# A nanobody against a DUF7693 domain

The nanobody covered a surface made largely of β-strands, with neighboring loops and a short helical stretch, on a DUF7693 domain-containing protein from Pseudomonadaceae. All structures and binding effects described here came from calculation, and none was measured.

Target: MNQPAANVTNLPAREVYQRLKDVCLGTATARRHGQQNWNDVHSGLVTIDIDGWLITLNKEAGALDYCAACTTPDGRHSDMHSWAERGTDPLELLSVWERGRLEAVLETLR

Starting nanobody: QVQLVETGGGLVQPGGSLRLSCTASGFTDSILIMTWYRQAPGKQRELVAVITDLGNTPNYTDSVRGRFTISRDNTKNMVYLQMNSLKPEDTAVYYCNVAGGFSWGQGTQVTVSS

Predicted structure:
């Protein structure tokens, strides 16, 4: 008998922020998820893979806008509706420096 | 414009089954992660199930695990929720969405009543 132990639970915005910060610091690797490259989307949702974490980001008029959702390798899931109940979006936790670094990394994804 | 259309709801006896369908259209990019939520009267909307576009294992909230199955047909941009062994506490309006989407459809009412 082998069932996954992970339950779907809320995933706090600060935990998602830390995963994004890890990319900025170079301690985690971001990769394209799906068929679209970050650079080819001007507006809309784009999902990236950060060491198994699937993070969906909204791009608006060429710029990183908000973090829409995240699913972890152990099956946890949360989205902007859940984070709004707690008052913050993971991208709002990034400094101006971290946001700029993240955008630079996203522009290099294959 | 993004559109989400849920169908398949209805009135059913406890222990019965229903199959919900979700059609997603109006996206300019690939639909990557799809979810089902439900909202019972007087309660907050809760996540029911999630499925990714790459065939990762679907996941469920504990109250439906083993009874509900989420699946998708990428060629038709369809997402399904097979609901078996329905209980009165499953009574709710069910909504699908892309993960993180702002737009919601009208939902489909599921009523489980003896």
């Amino acid at each position: 008998m082998n069932q996954p132990a992970a339950n779907v639970t809320n995933l706090p915005a600060r935990e998602v922020y830390q995963r994004l910060k890890d990319v900025c610091l170079g301690t985690a690797t971001a990769r394209r998820h799906g068929q679209q490259n970050w650079n080819d989307v001007h507006s809309g949702l784009v999902t990236i893979d950060i060491d198994g974490w699937l993070i969906t980001l909204n791009k608006e008029a060429g710029a990183l806008d908000y973090c829409a959702a995240c699913t972890t390798p152990d099956g946890r899931h949360s989205d902007m509706h859940s984070w709004a109940e707690r008052g913050t979006d993971p991208l709002e936790l990034l400094s101006v420096w971290e946001r700029g670094r993240l955008e630079a990394v996203l522009e290099t994804l294959r | 414009q993004v559109q989400l259309v849920e169908t398949g709801g209805g009135l059913v006896q406890p222990g019965g089954s229903l199959r919900l369908s979700c059609t997603a259209s109006g996206f300019t990019d690939s639909i990557l992660i799809m979810t089902w939520y439900r909202q019972a009267p007087g309660k907050q909307r809760e996540l029911v199930a999630v499925i990714t576009d790459l065939g990762n294992t679907p996941n469920y909230t504990d109250s439906v695990r083993g009874r509900f199955t989420i699946s998708r047909d990428n060629t038709k941009n369809m997402v399904y929720l097979q609901m078996n062994s329905l209980k009165p506490e499953d009574t709710a309006v069910y909504y699908c969405n892309v993960a993180g989407g702002f737009s919601w459809g009208q939902g489909t009412q599921v009523t489980v009543s003896s």

Numbering is sequential along each chain, not by an antibody scheme, and residues are the nanobody's unless marked as the target's. Each mutant was built on and compared with the incumbent, the best design up to that point.

## S30T and D53Q

S30 in CDR1 grazed target Q36, while D53 in CDR2 hydrogen-bonded to target H33. With both swapped, the mutant came out behind in the prediction. It could not be placed reliably, though glutamine's extra length and missing charge may have suited the histidine poorly.

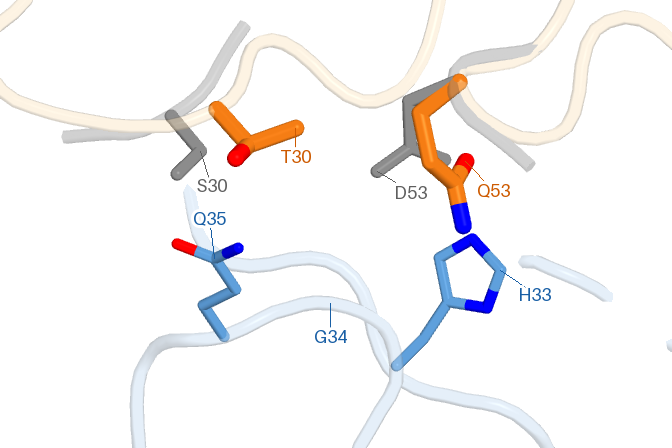
S30T and D53Q near target H33, G34 and Q35, with old side chains gray, new ones orange and target residues blue. Each close-up shows one of several predicted models, with close polar atoms joined by dashes; the description keeps to bonds found in a majority of the models.

## N59Y, G100P and F102V

N59 in CDR2 lay against target V8 and hydrogen-bonded to the target G75 backbone. In CDR3, G100 skimmed the surface around target A68 and A69, and F102 rested on target Y66 and M80. Predicted affinity fell sharply. No dependable pose emerged, so the lost amide, stiffened loop and smaller side chain were all suspects.

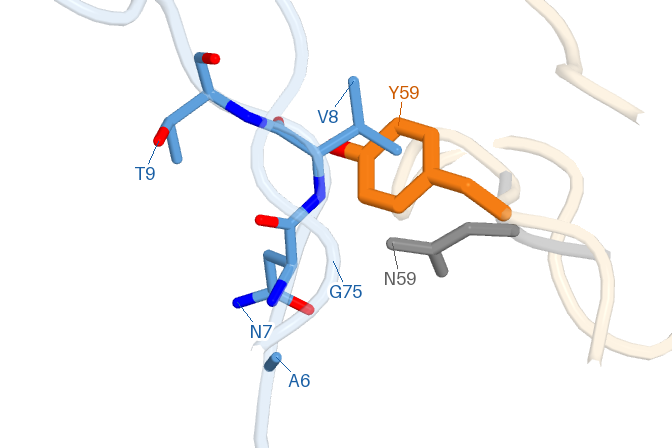
N59Y beside target A6, N7, V8, T9 and G75.

## T35D and V50H

T35 in CDR1 leaned on target H77, which V50 in CDR2 just reached. The pair of swaps was computed to be highly unfavorable. The binding mode was uncertain, but burying a carboxylate and an imidazole here may have been costly.

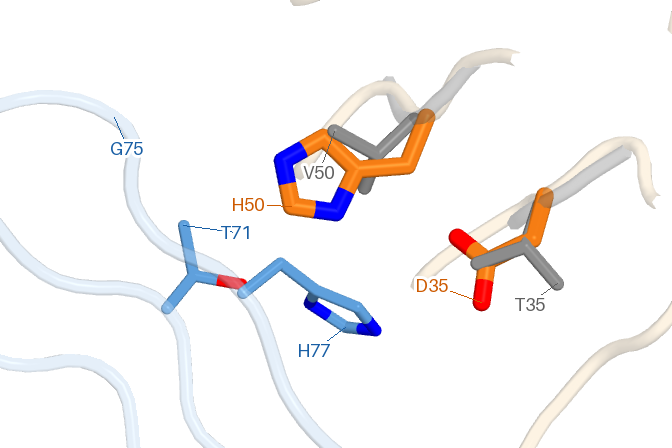
T35D and V50H near target T71, G75 and H77.

## L32S and F102R

L32 in CDR1 contacted target T47, and F102 covered target Y66 and M80. This mutant came out ahead in the prediction and became the incumbent. S32 kept the T47 contact and hydrogen-bonded to target H33, while R102 kept both partners and added a hydrogen bond to Y66. Arginine's long stem probably replaced some of the ring's packing, though either swap could have brought the gain.

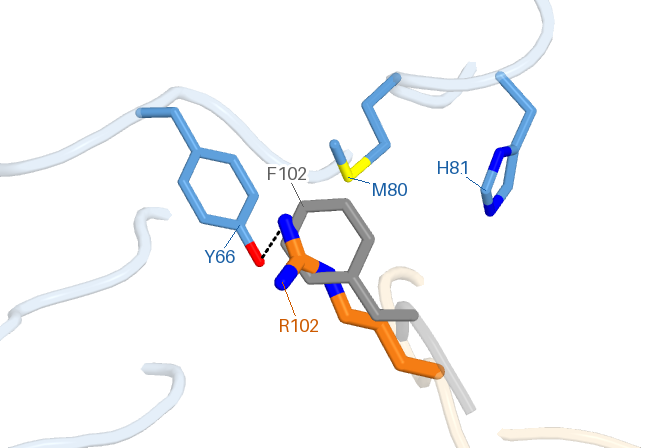
F102R with target Y66, M80 and H81.

## D29E, T35V and G100N

D29 in CDR1 brushed target Q35 and Q36, T35 sat against target H77, and G100 lay near target L45, A68 and A69. The mutant was far inferior by the score. Without a trustworthy pose, I could only suspect the missing threonine hydroxyl or crowding at 100.

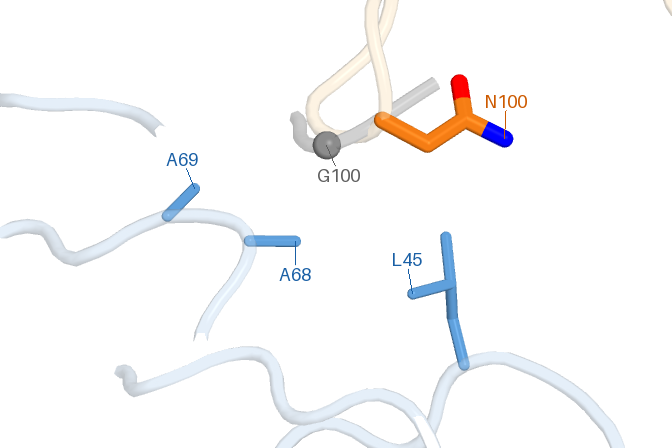
G100N near target L45, A68 and A69.

## S32F and I33V

S32 engaged target H33 and T47, and its neighbor I33 met target L54 and T71. Predicted affinity increased, and both swaps were carried forward. F32 spread across target H33, G34 and T47, while the smaller V33 made only glancing contacts. V50 gained target V8, and N59 bonded to the target A6 backbone. Broader packing and a subtle reseating may have outweighed the lost serine bond.

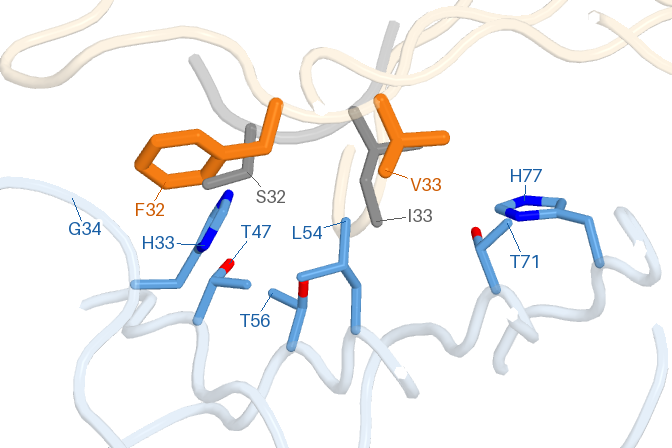
S32F and I33V with target H33, G34, T47, L54 and T71.

## T57I and G101S

Neither T57 in CDR2 nor G101 in CDR3 had a persistent partner in the incumbent. The combination was computed to be unfavorable. I57 found no partner either, although the S101 backbone hydrogen-bonded to target H81. Framework R65 lost target A5, but other contacts formed, leaving the decline unexplained.

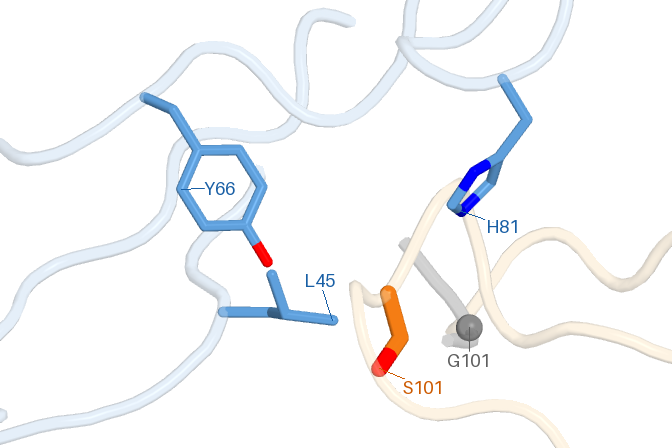
G101S near target L45, Y66 and H81.

## V50Y, D53N and G100D

V50 nestled against target V8 and H77, D53 bonded to target H33, and G100 skirted target L45, T56, A68 and A69. The mutant finished far behind in the prediction. Its placement was unreliable, but added bulk at 50 or 100 plausibly obstructed a close approach.

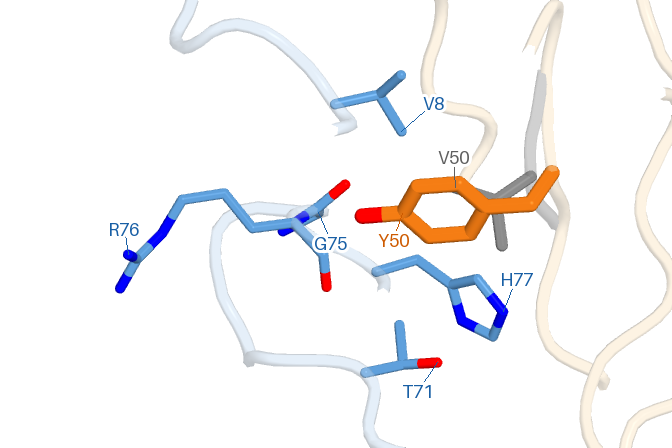
V50Y among target V8, T71, G75, R76 and H77.

## D53N and G101R

D53 held target H33, whereas G101 had no lasting contact. Predicted affinity decreased steeply. N53 let go of the histidine and F32 lost target G34, although the R101 backbone bonded to target H81. The weakened grip around H33 may have mattered, but the arginine could also have been responsible.

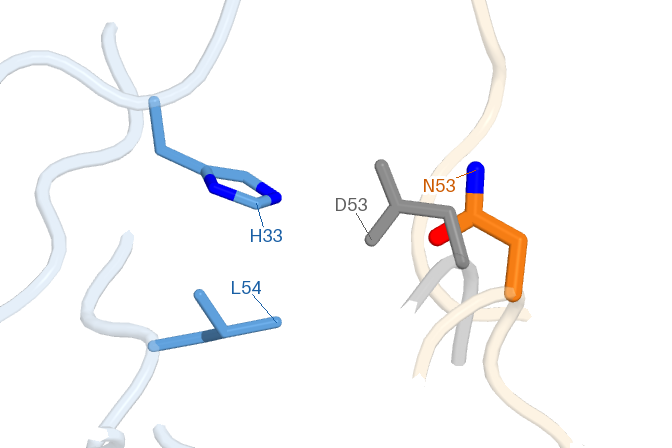
D53N near target H33 and L54.

## D29L and L54I

D29 grazed target Q36, and the nanobody's L54 in CDR2 touched target H33 and target L54. By the score, this mutant was inferior. L29 made no stable contact, I54 retained only H33, and F32 traded its partners for target L45. The β-branched isoleucine perhaps fitted less well against the target's leucine.

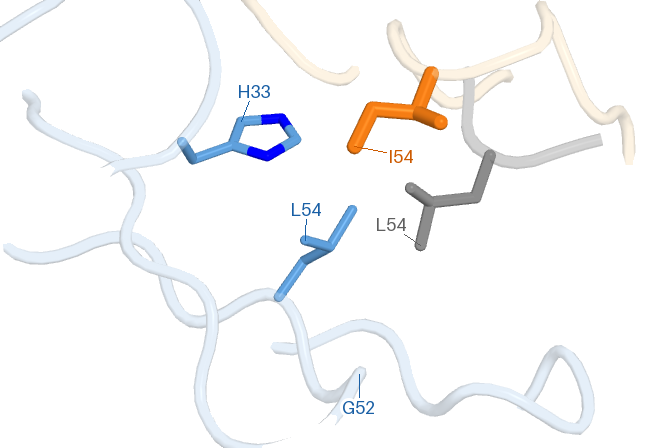
L54I beside target H33, G52 and L54.

## T57I, P58T and G101S

T57, its CDR2 neighbor P58, and G101 all lacked regular partners. The three swaps were computed to be favorable and gave a new incumbent. I57 now reached target P73, the S101 backbone bonded to target H81, framework W104 settled against H81, and F32 moved to target L45.

The other two swaps had lost on the same parent, so P58T made the difference in this setting. Since T58 had no steady contact itself, removing proline probably freed the backbone to present I57.

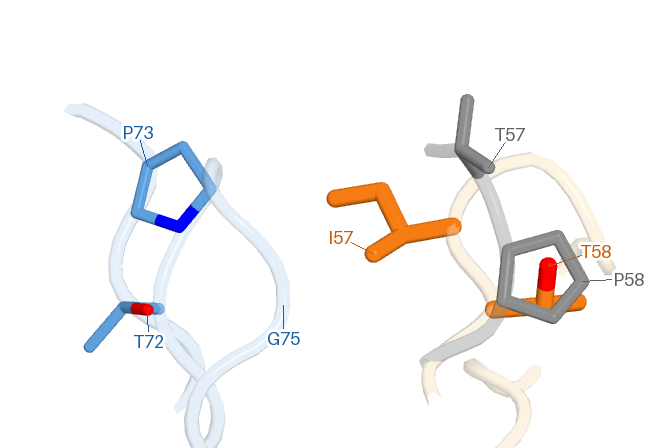
T57I and P58T near target T72, P73 and G75.

## V50L and I57Y

V50 contacted target V8 and H77, and I57 rested on target P73. A large drop in predicted affinity followed. L50 kept both partners, while Y57 left P73 to bond with the target G75 backbone. R102 gained a salt bridge to target D65, but T35 and framework L47 lost target H77, and framework Q44 lost its bond to target E85. The larger side chains may have levered the framework away.

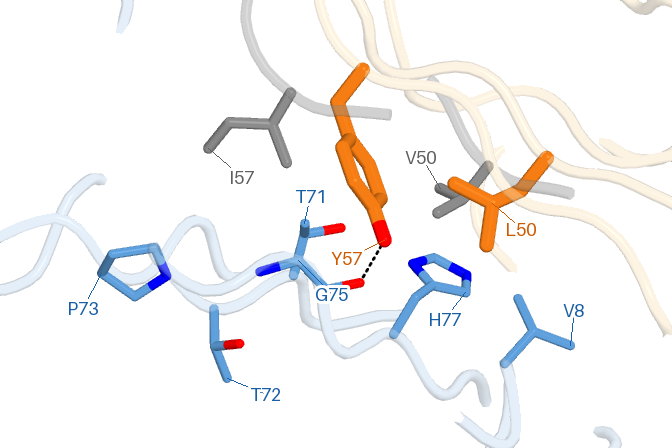
V50L and I57Y with target V8, P73, G75 and H77.

## V33I and D53Y

V33 lightly touched target L54, T71 and H77, while D53 bonded to target H33. The prediction put this mutant behind. I33 regained firmer contact with target L54, but Y53 had no consistent partner, suggesting that the packing did not repay the lost polar interaction.

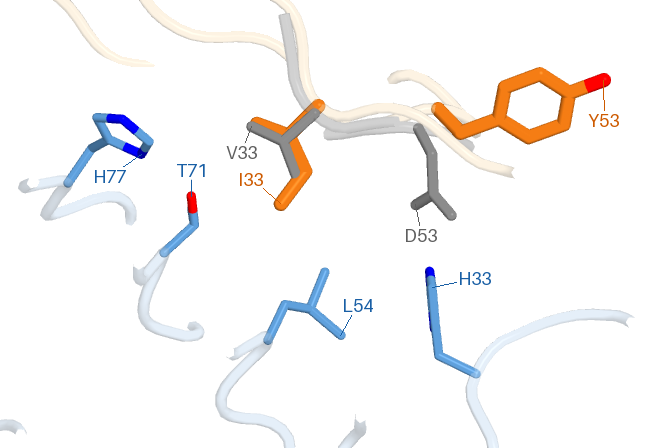
V33I and D53Y near target H33, L54, T71 and H77.

## D29N, F32A and D53N

D29 had no stable partner, F32 lay on target L45, and D53 engaged target H33. Predicted affinity decreased. N29 picked up target Q36, A32 fell out of contact, and this time N53 kept the histidine bond. Losing the aromatic ring, or the charge at 53, was a plausible cause.

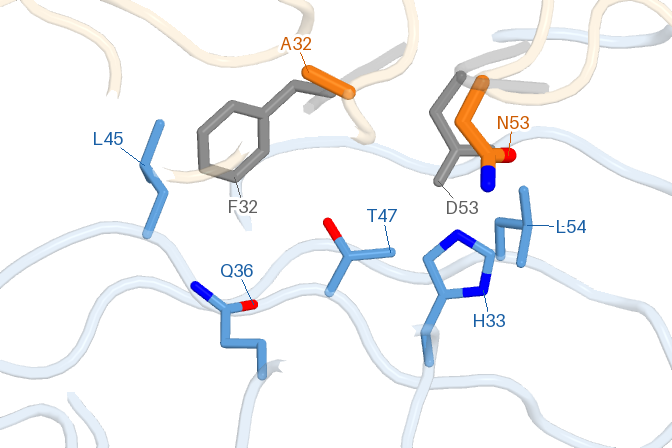
F32A and D53N with target H33, Q36, L45 and T47.

## A99L and S101G

A99 in CDR3 brushed target T56 and A69, and the S101 backbone bonded to target H81. The mutant proved inferior by the score. G101 preserved that bond, so it did not require serine. L99 reached target L45, but Q44 lost target E85, perhaps because the added bulk shifted the nanobody.

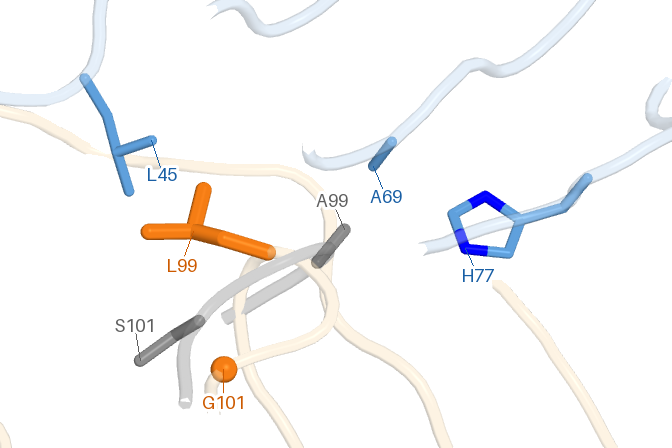
A99L and S101G with target L45, A69 and H77.

## D29E and G100L

D29 lacked a lasting contact, and G100 skimmed target A68, A69, D79 and M80. These swaps were computed to be strongly unfavorable. E29 grazed target L45 and L100 pressed against it, while F32 returned to target H33 and T47 and Q44 lost target E85. Leucine probably demanded room that glycine had not needed.

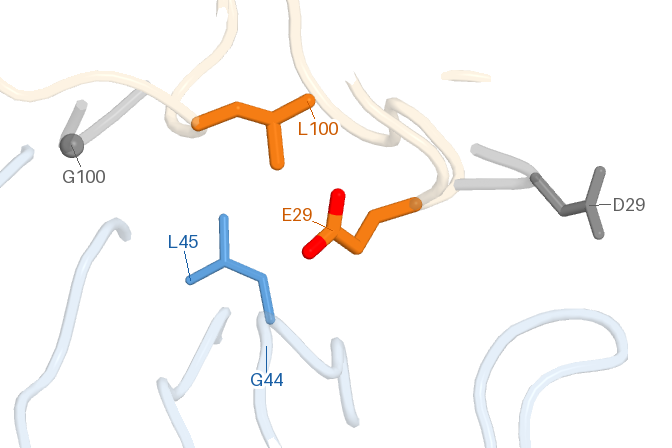
D29E and G100L near target G44 and L45.

## The resulting design

The best design carried L32F, I33V, T57I, P58T, G101S and F102R. It came out far ahead of the start in the prediction, with moderate confidence in its interface.

Final nanobody: QVQLVETGGGLVQPGGSLRLSCTASGFTDSIFVMTWYRQAPGKQRELVAVITDLGNITNYTDSVRGRFTISRDNTKNMVYLQMNSLKPEDTAVYYCNVAGSRSWGQGTQVTVSS

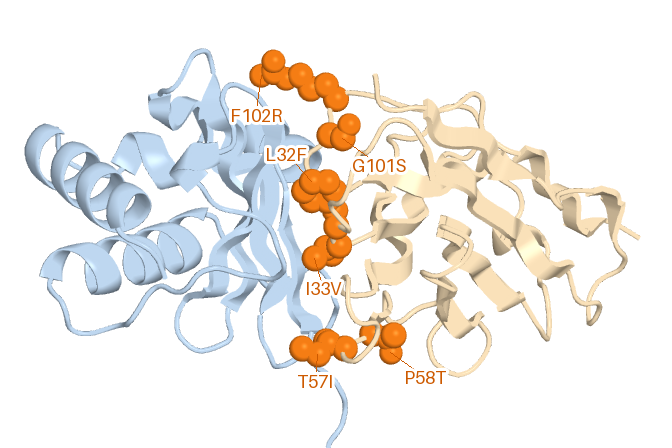
The final complex, with the target pale blue, the nanobody pale orange and the changed side chains as orange spheres.

## What this target wants

The predictions favor compact T35 and V50, together with L47, around target H77 and V8. They favor aspartate at 53 for target H33, an aromatic at 32 near target L45, and arginine at 102 across target Y66 and M80. Isoleucine at 57 suits target P73 when threonine replaces the adjacent proline.

The modelled interface also rests on N59 bonding to the target A6 and G75 backbones, and on the backbone at 101 bonding to target H81. The framework contributes widely: Y37 meets target D79, Q44 target E85, W104 target H81, and Y60, D62 and R65 the target's N-terminal loop.

The predictions argue against enlarging V50, replacing T35 or D53, or putting any side chain at G100. Every mutant that did so lost, although each carried other swaps too. Extra contacts alone were a poor guide, since several mutants gained them while losing ground overall.